Mutating a minibinder against a mycobacterial DUF732 protein

The target was a DUF732 domain-containing protein from the Mycobacterium ulcerans group, possibly a single domain of it.

Target sequence: MPTHDAFLVALGKAGITYPDAARAIAAAKWICQQVNNGTQTVDVVKQVQSSNSGLQEDGAAKFTAIAANAYCPAILSGHGANPPG

Starting binder: LSRKDRILKNLIKGMMESRAAQHGVDVSELLVSEAMYDRMLAKVKRRLKKDPNSNRVLYKVMKSVFDRLLARYRKRKAQ

Predicted complex (target, then binder):
Amino acid sequence: MPTHDAFLVALGKAGITYPDAARAIAAAKWICQQVNNGTQTVDVVKQVQSSNSGLQEDGAAKFTAIAANAYCPAILSGHGANPPG
Amino acid sequence: LSRKDRILKNLIKGMMESRAAQHGVDVSELLVSEAMYDRMLAKVKRRLKKDPNSNRVLYKVMKSVFDRLLARYRKRKAQ
Repeated sequence: MPTHDAFLVALGKAGITYPDAARAIAAAKWICQQVNNGTQTVDVVKQVQSSNSGLQEDGAAKFTAIAANAYCPAILSGHGANPPG
Repeated sequence: LSRKDRILKNLIKGMMESRAAQHGVDVSELLVSEAMYDRMLAKVKRRLKKDPNSNRVLYKVMKSVFDRLLARYRKRKAQ
């Protein structure tokens, strides 16, 4: 899927390493779920960092933003839109 | 910087990286300076006083600057 490729490319450009693509993608989808539930982004970052001890907080913040922009961009833009059909 | 401020600044940087990648542009080509990130952080902090939705505030502030920088980049490449 193009979304997964763009997400992984952005992580690489930001210097963020991950153990494998499947885990990175699963974490990104989990992040989008937290954002959809109304959790503030700063708090999501703290949760990402605490669940991935090899990731510094700065990296967790960048990961969170990249993940949200890739998997739930409508929520970030202020549209809580359902994807069309 | 406070812990929250550092997190917000790195969120802005990640958003900039992600949007650049979506446009097929390396973020280094947009000439984003640390001073620009500091100004974006200040704007985010001011807007969060009115709108506590950090997701929306971060996106709007980042997008405003990104669109301007991308327009400048395209103009440079057209010359």

All structures and outcomes here were computed rather than measured, so every statement about binding is a prediction from a modelled interface.

The first mutant, with threonine in place of the binder's Ser18, was predicted to engage the target far less tightly than the starting design. Ser18, on helix 1, had rested against target Ile66 and Asn69 and hydrogen-bonded to the latter. Threonine still touched Asn69 but lost the bond and the Ile66 contact, and binder Asn10 let go of its bond to target Asp58. The site probably had too little room for an extra methyl group. The starting design remained the current lead.

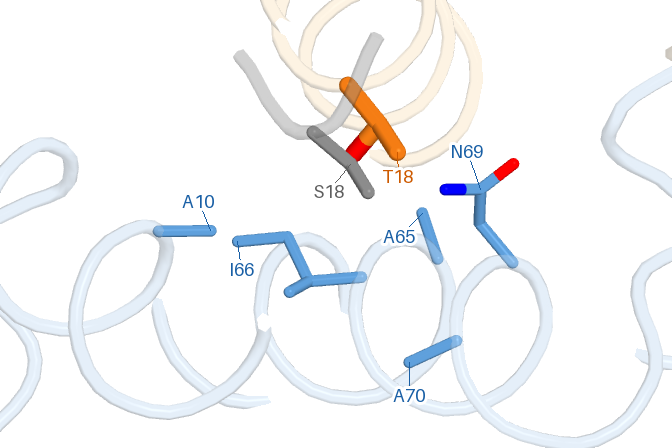
Threonine (orange) in place of Ser18 (gray), with target residues in blue, including Ile66 and Asn69. The close-ups each come from a single predicted structure, whose polar contacts are dashed; the discussion ignores those that don't recur across predictions.

Leucine in place of Met15 outperformed the current lead in predicted binding. The methionine, also on helix 1, had only grazed target Ala65, Asn69 and Leu76, whereas leucine settled against Ala65 and Asn69. Its compact, branched side chain presumably fitted this patch better than the flexible methionine. This mutant became the current lead.

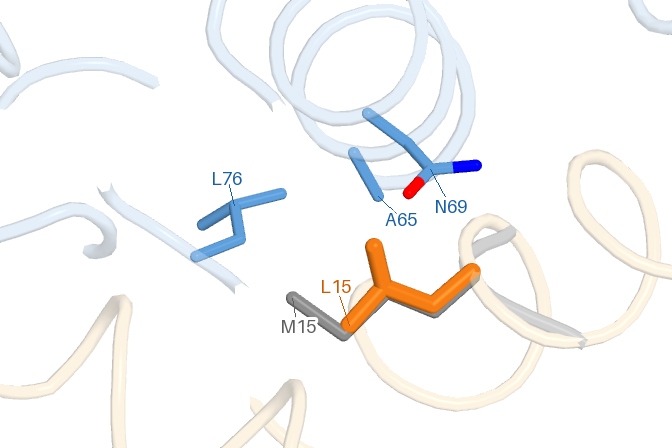
Leucine in place of Met15, with target Ala65, Asn69 and Leu76.

With lysine in place of Arg72, predicted binding was on par with the current lead. Neither side chain made lasting contact with the target from this spot on helix 3, and the charge was unchanged. Arg72 stayed.

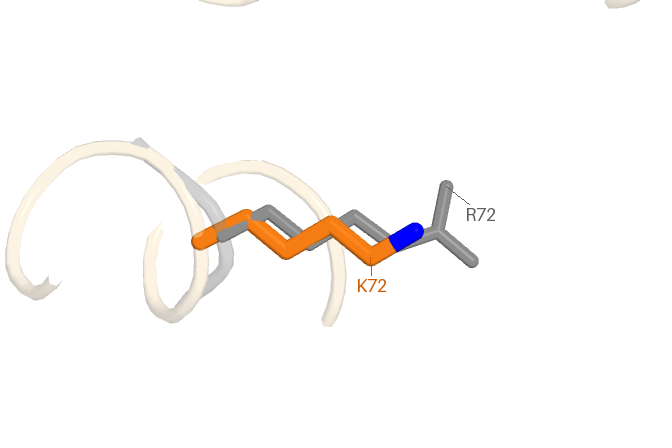
Lysine in place of Arg72, with no target residue near enough to be drawn.

The complex with glutamine in place of Ser54 was modelled to be about as tight as that of the current lead. The serine, on helix 3, had hydrogen-bonded to target Gln40 and Thr41. Glutamine instead lay against Gln40 and Val42 and bonded to the backbone of Thr41 and Val42, while binder Asn10 lost its bond to target Asp58. Gains and losses seemingly cancelled, and the mutation was set aside.

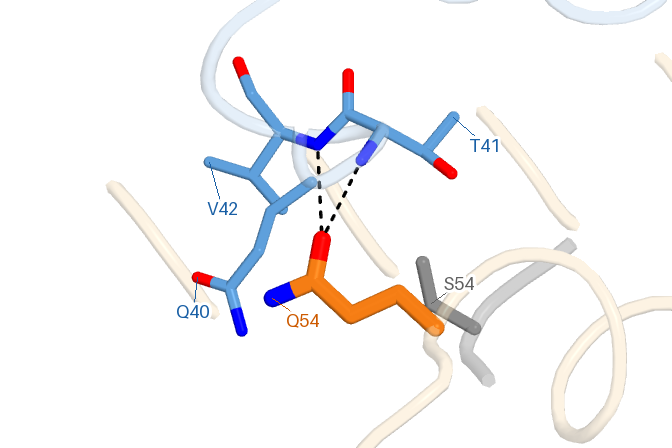
Glutamine in place of Ser54, with target Gln40, Thr41 and Val42.

The binder bearing tryptophan in place of Asn10 was predicted to hold the target less tightly than the current lead. Asn10, on helix 1, had touched target Asp58 and Lys62 and hydrogen-bonded to Asp58. Tryptophan kept both contacts and reached Ala61, but the bond disappeared, as did one between binder Asn55 and target Thr41. A small amide probably suited this charged patch better, and Asn10 was retained.

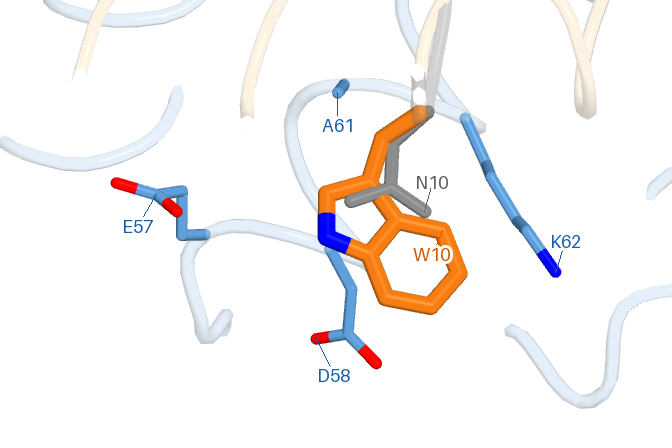
Tryptophan in place of Asn10, with target Asp58, Ala61 and Lys62.

Isoleucine in place of Leu11 performed like the current lead in the prediction. From helix 1, leucine had nestled among target Thr41, Val45, Ala61, Thr64 and Ala65. Isoleucine traded Thr64 for Val42 and kept the rest, suggesting that this largely nonpolar site accepted either shape. The lead kept its leucine.

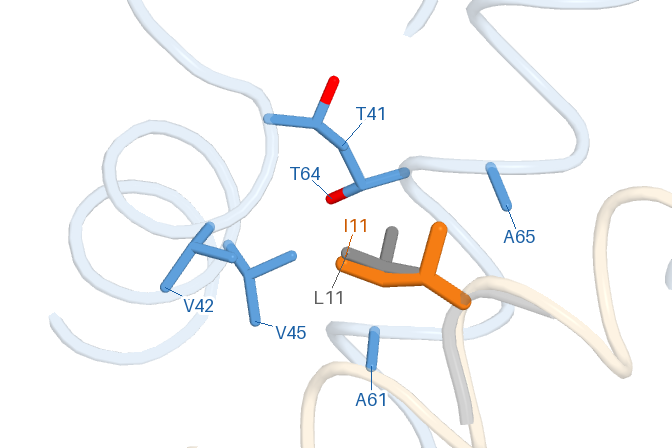
Isoleucine in place of Leu11, with target Thr41, Val42, Val45, Ala61, Thr64 and Ala65.

Phenylalanine in place of Arg56 gave a binder predicted to be looser than the current lead. The arginine, on helix 3, had only brushed target Leu76 and Gly78. The ring leaned on Gly78, but binder Ser54 lost its bond to the target's Thr41 backbone, and binder Asn55 came away from Leu76. The new contact may have unsettled these neighbours, and it was not carried forward.

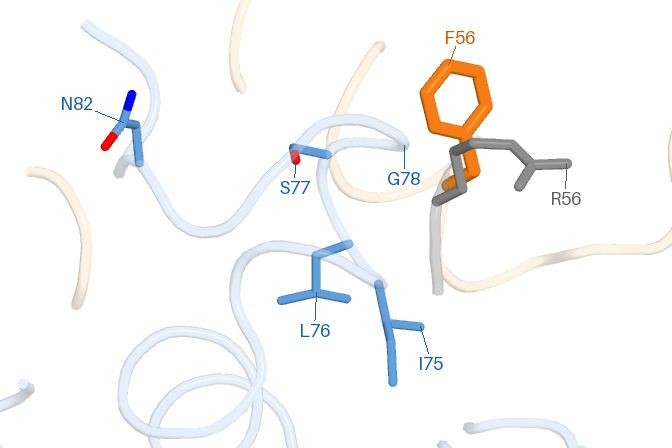
Phenylalanine in place of Arg56, with target Leu76, Ser77 and Gly78.

With valine in place of Arg3 and isoleucine in place of Leu11, the complex was computed to be less tight than the current lead's. Arg3, near the start of helix 1, had formed a salt bridge with target Glu57, despite lying near the like-charged Lys46. Valine scarcely reached Glu57. Ile11 made the same contacts as when it was neutral alone, so the missing salt bridge was the likelier cause. Neither mutation was kept.

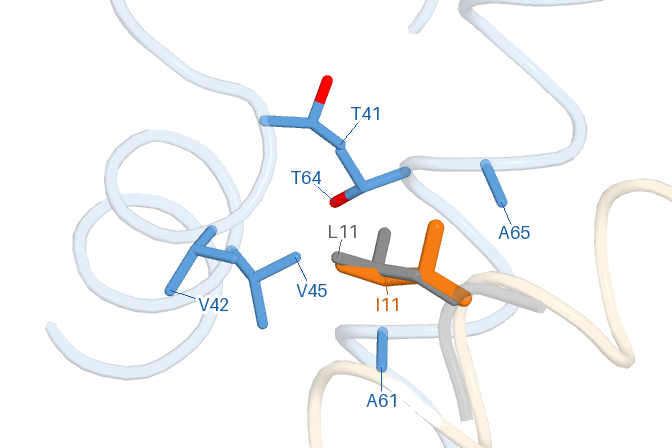
Isoleucine in place of Leu11 in the double mutant, with target Thr41, Val42, Val45, Ala61, Thr64 and Ala65.

The binder with aspartates in place of Ile7 and Glu17, both on helix 1, was predicted to engage the target far less tightly than the current lead. Ile7 had covered target Val42, Val45, Lys46 and Glu57, but aspartate kept only Val45, and binder Arg3 lost its salt bridge to Glu57. The shorter Asp17 nearly lost touch with target Ala14. A carboxylate among valines and near Glu57 was plausibly costly, though the two effects could not be separated. Both mutations were dropped.

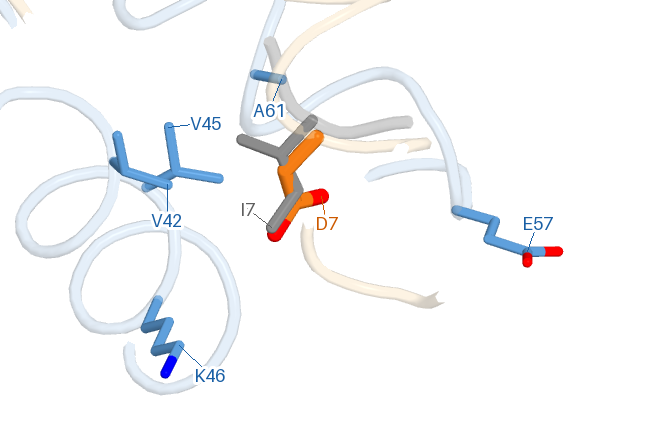
Aspartate in place of Ile7, with target Val42, Val45, Lys46 and Glu57.

Lysine in place of Ser18 fell far short of the current lead in predicted binding. Serine had fitted against target Ile66 and Asn69, but the lysine mutant could not be placed reliably, so its contacts were unknown. Together with the threonine result, this suggested room for only a very small side chain. Ser18 stayed.

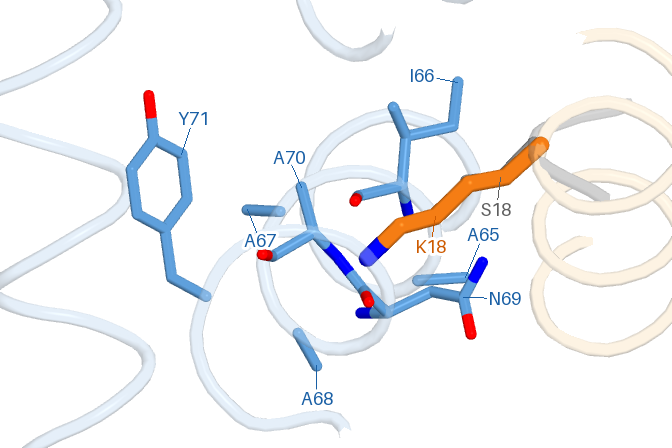
Lysine in place of Ser18, overlaid on the earlier design's pose, with target Ala65, Ile66, Asn69 and Ala70.

Glutamate in place of Arg19, together with glutamine in place of Ser54, gave a binder predicted to be tighter than the current lead. Arg19, on helix 1, had hardly touched target Asn69. Glutamate, a good hydrogen-bond acceptor, bonded to it, while binder Gln22 gave up its own bond there. Gln54 again reached the target's Thr41 and Val42 backbone, this time also bonding to Gln40. Since Gln54 alone had been neutral, the gain probably came from Glu19 or from the pairing. Both passed into the new lead.

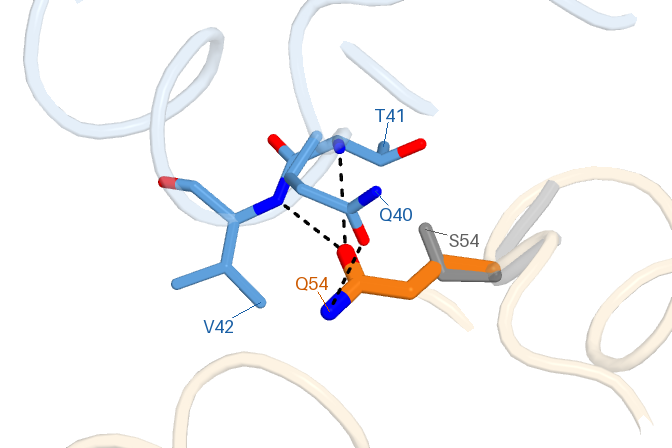
Glutamine in place of Ser54 in the double mutant, with target Gln40, Thr41 and Val42.

The complex with leucine in place of Glu17 was modelled to be tighter than that of the current lead. Glutamate had rested on target Lys13 without forming a salt bridge. Leucine lay across both Lys13 and Ala14, although binder Gln54 lost its bond to target Gln40. The lysine's hydrocarbon stem and the alanine's methyl probably offered a surface better suited to a nonpolar partner. This mutant became the current lead.

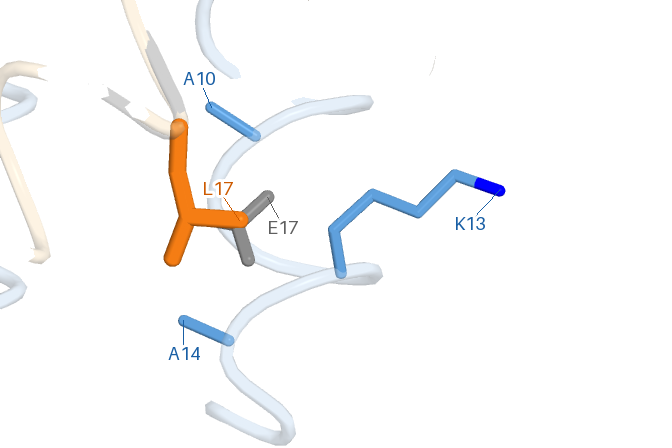
Leucine in place of Glu17, with target Ala10, Lys13 and Ala14.

The binder bearing isoleucine in place of Lys4 was predicted to engage the target as tightly as the current lead. Lys4, early in helix 1, had leaned on target Val42, while isoleucine only skimmed Val42 and Lys46. Binder Asn55 gained a backbone hydrogen bond to target Thr41. Position 4 seemed to contribute little, and the lysine remained.

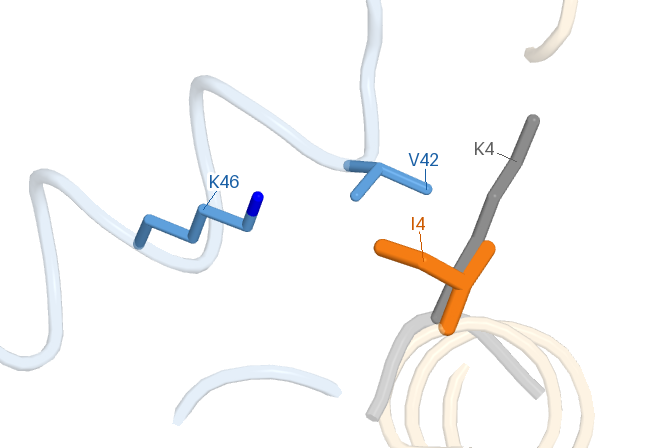
Isoleucine in place of Lys4, with target Val42 and Lys46.

Threonine in place of Asn10, with serine in place of Gln54, underperformed the current lead in predicted binding. Like tryptophan, threonine touched target Asp58, Ala61 and Lys62 without bonding to Asp58, and binder Arg6 lost its salt bridge to that residue. Ser54 bonded to target Thr41 but gave up Gln40 and Val42. Either mutation could have contributed, though the earlier results at both positions pointed more toward Thr10. Neither was kept.

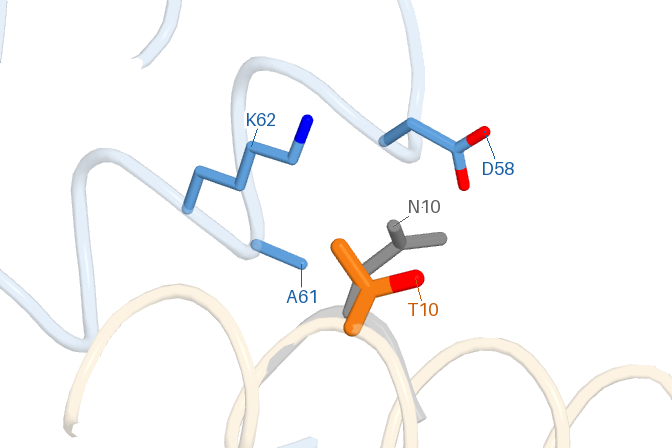
Threonine in place of Asn10, with target Asp58, Ala61 and Lys62.

With leucine in place of Gly14, predicted binding was far looser than for the current lead. The glycine, on helix 1, had sat just within reach of target Lys62, Ala65 and Ile66, and the mutant yielded no trustworthy binding arrangement. Glycine's sparse contacts probably reflected a close approach of the helices, with no space for leucine. Gly14 was retained.

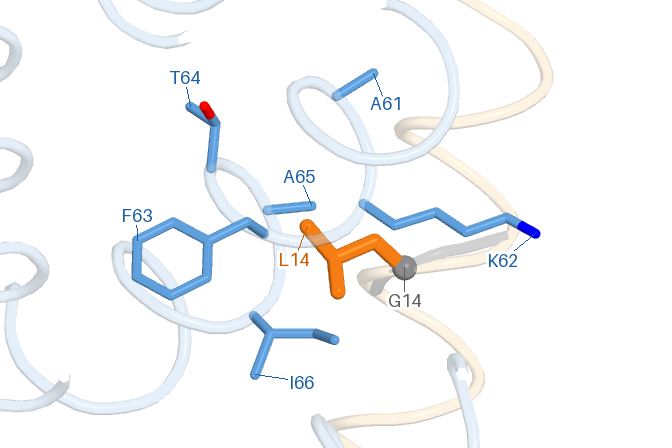
Leucine in place of Gly14, overlaid on the earlier design's pose, with target Lys62, Ala65 and Ile66.

The complex with lysine in place of Leu17 was computed to be much less tight than the current lead's. Lysine kept leucine's contact with target Ala14 but lost Lys13, plausibly through repulsion between like charges. Farther along the helix, binder Arg6 and Asn10 both lost their bonds to target Asp58. Leu17 stayed.

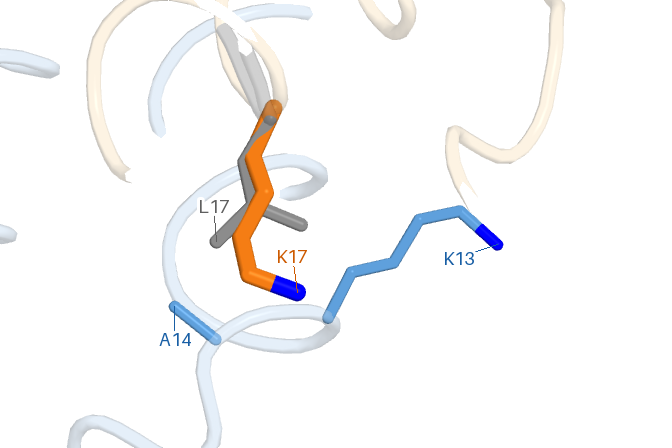
Lysine in place of Leu17, with target Lys13 and Ala14.

The best design overall therefore carried Leu15, Leu17, Glu19 and Gln54, and was predicted to bind far more tightly than the starting design, with a confidently modelled interface.

Final binder: LSRKDRILKNLIKGLMLSEAAQHGVDVSELLVSEAMYDRMLAKVKRRLKKDPNQNRVLYKVMKSVFDRLLARYRKRKAQ

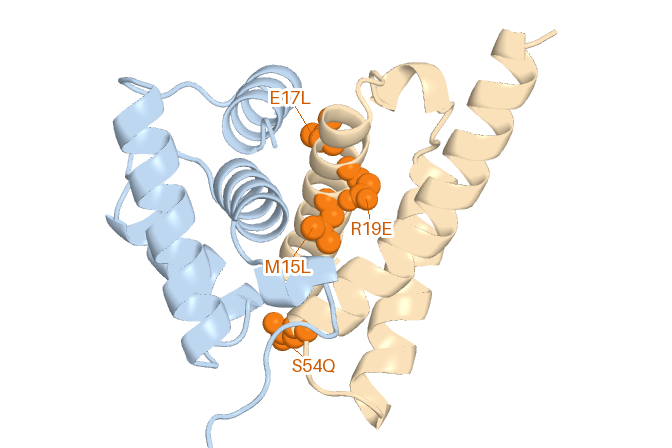
The final complex, with the target in pale blue, the binder in pale orange and the side chains that differ from the start as orange spheres.

Against this target, the predictions favored an interface carried mainly by binder helix 1. It called for aliphatic side chains at position 7 over target Val42 and Val45, at 11 beside Ala61 and Ala65, at 15 against Ala65 and Asn69, and at 17 across Lys13 and Ala14. Small residues, Gly14 and Ser18, were preferred where the helix passed target Ile66. Among the polar contacts, the models favored binder Arg3 opposite target Glu57, Asn10 and Arg6 at Asp58, and probably Glu19 at Asn69. On helix 3, glutamine or serine at 54 and Asn55 supplied hydrogen bonds around target Thr41. The changes to avoid, by these predictions, were added bulk at 14 or 18, lysine at 17, tryptophan at 10, phenylalanine at 56 and, less certainly, an acid at 7 or the loss of Arg3.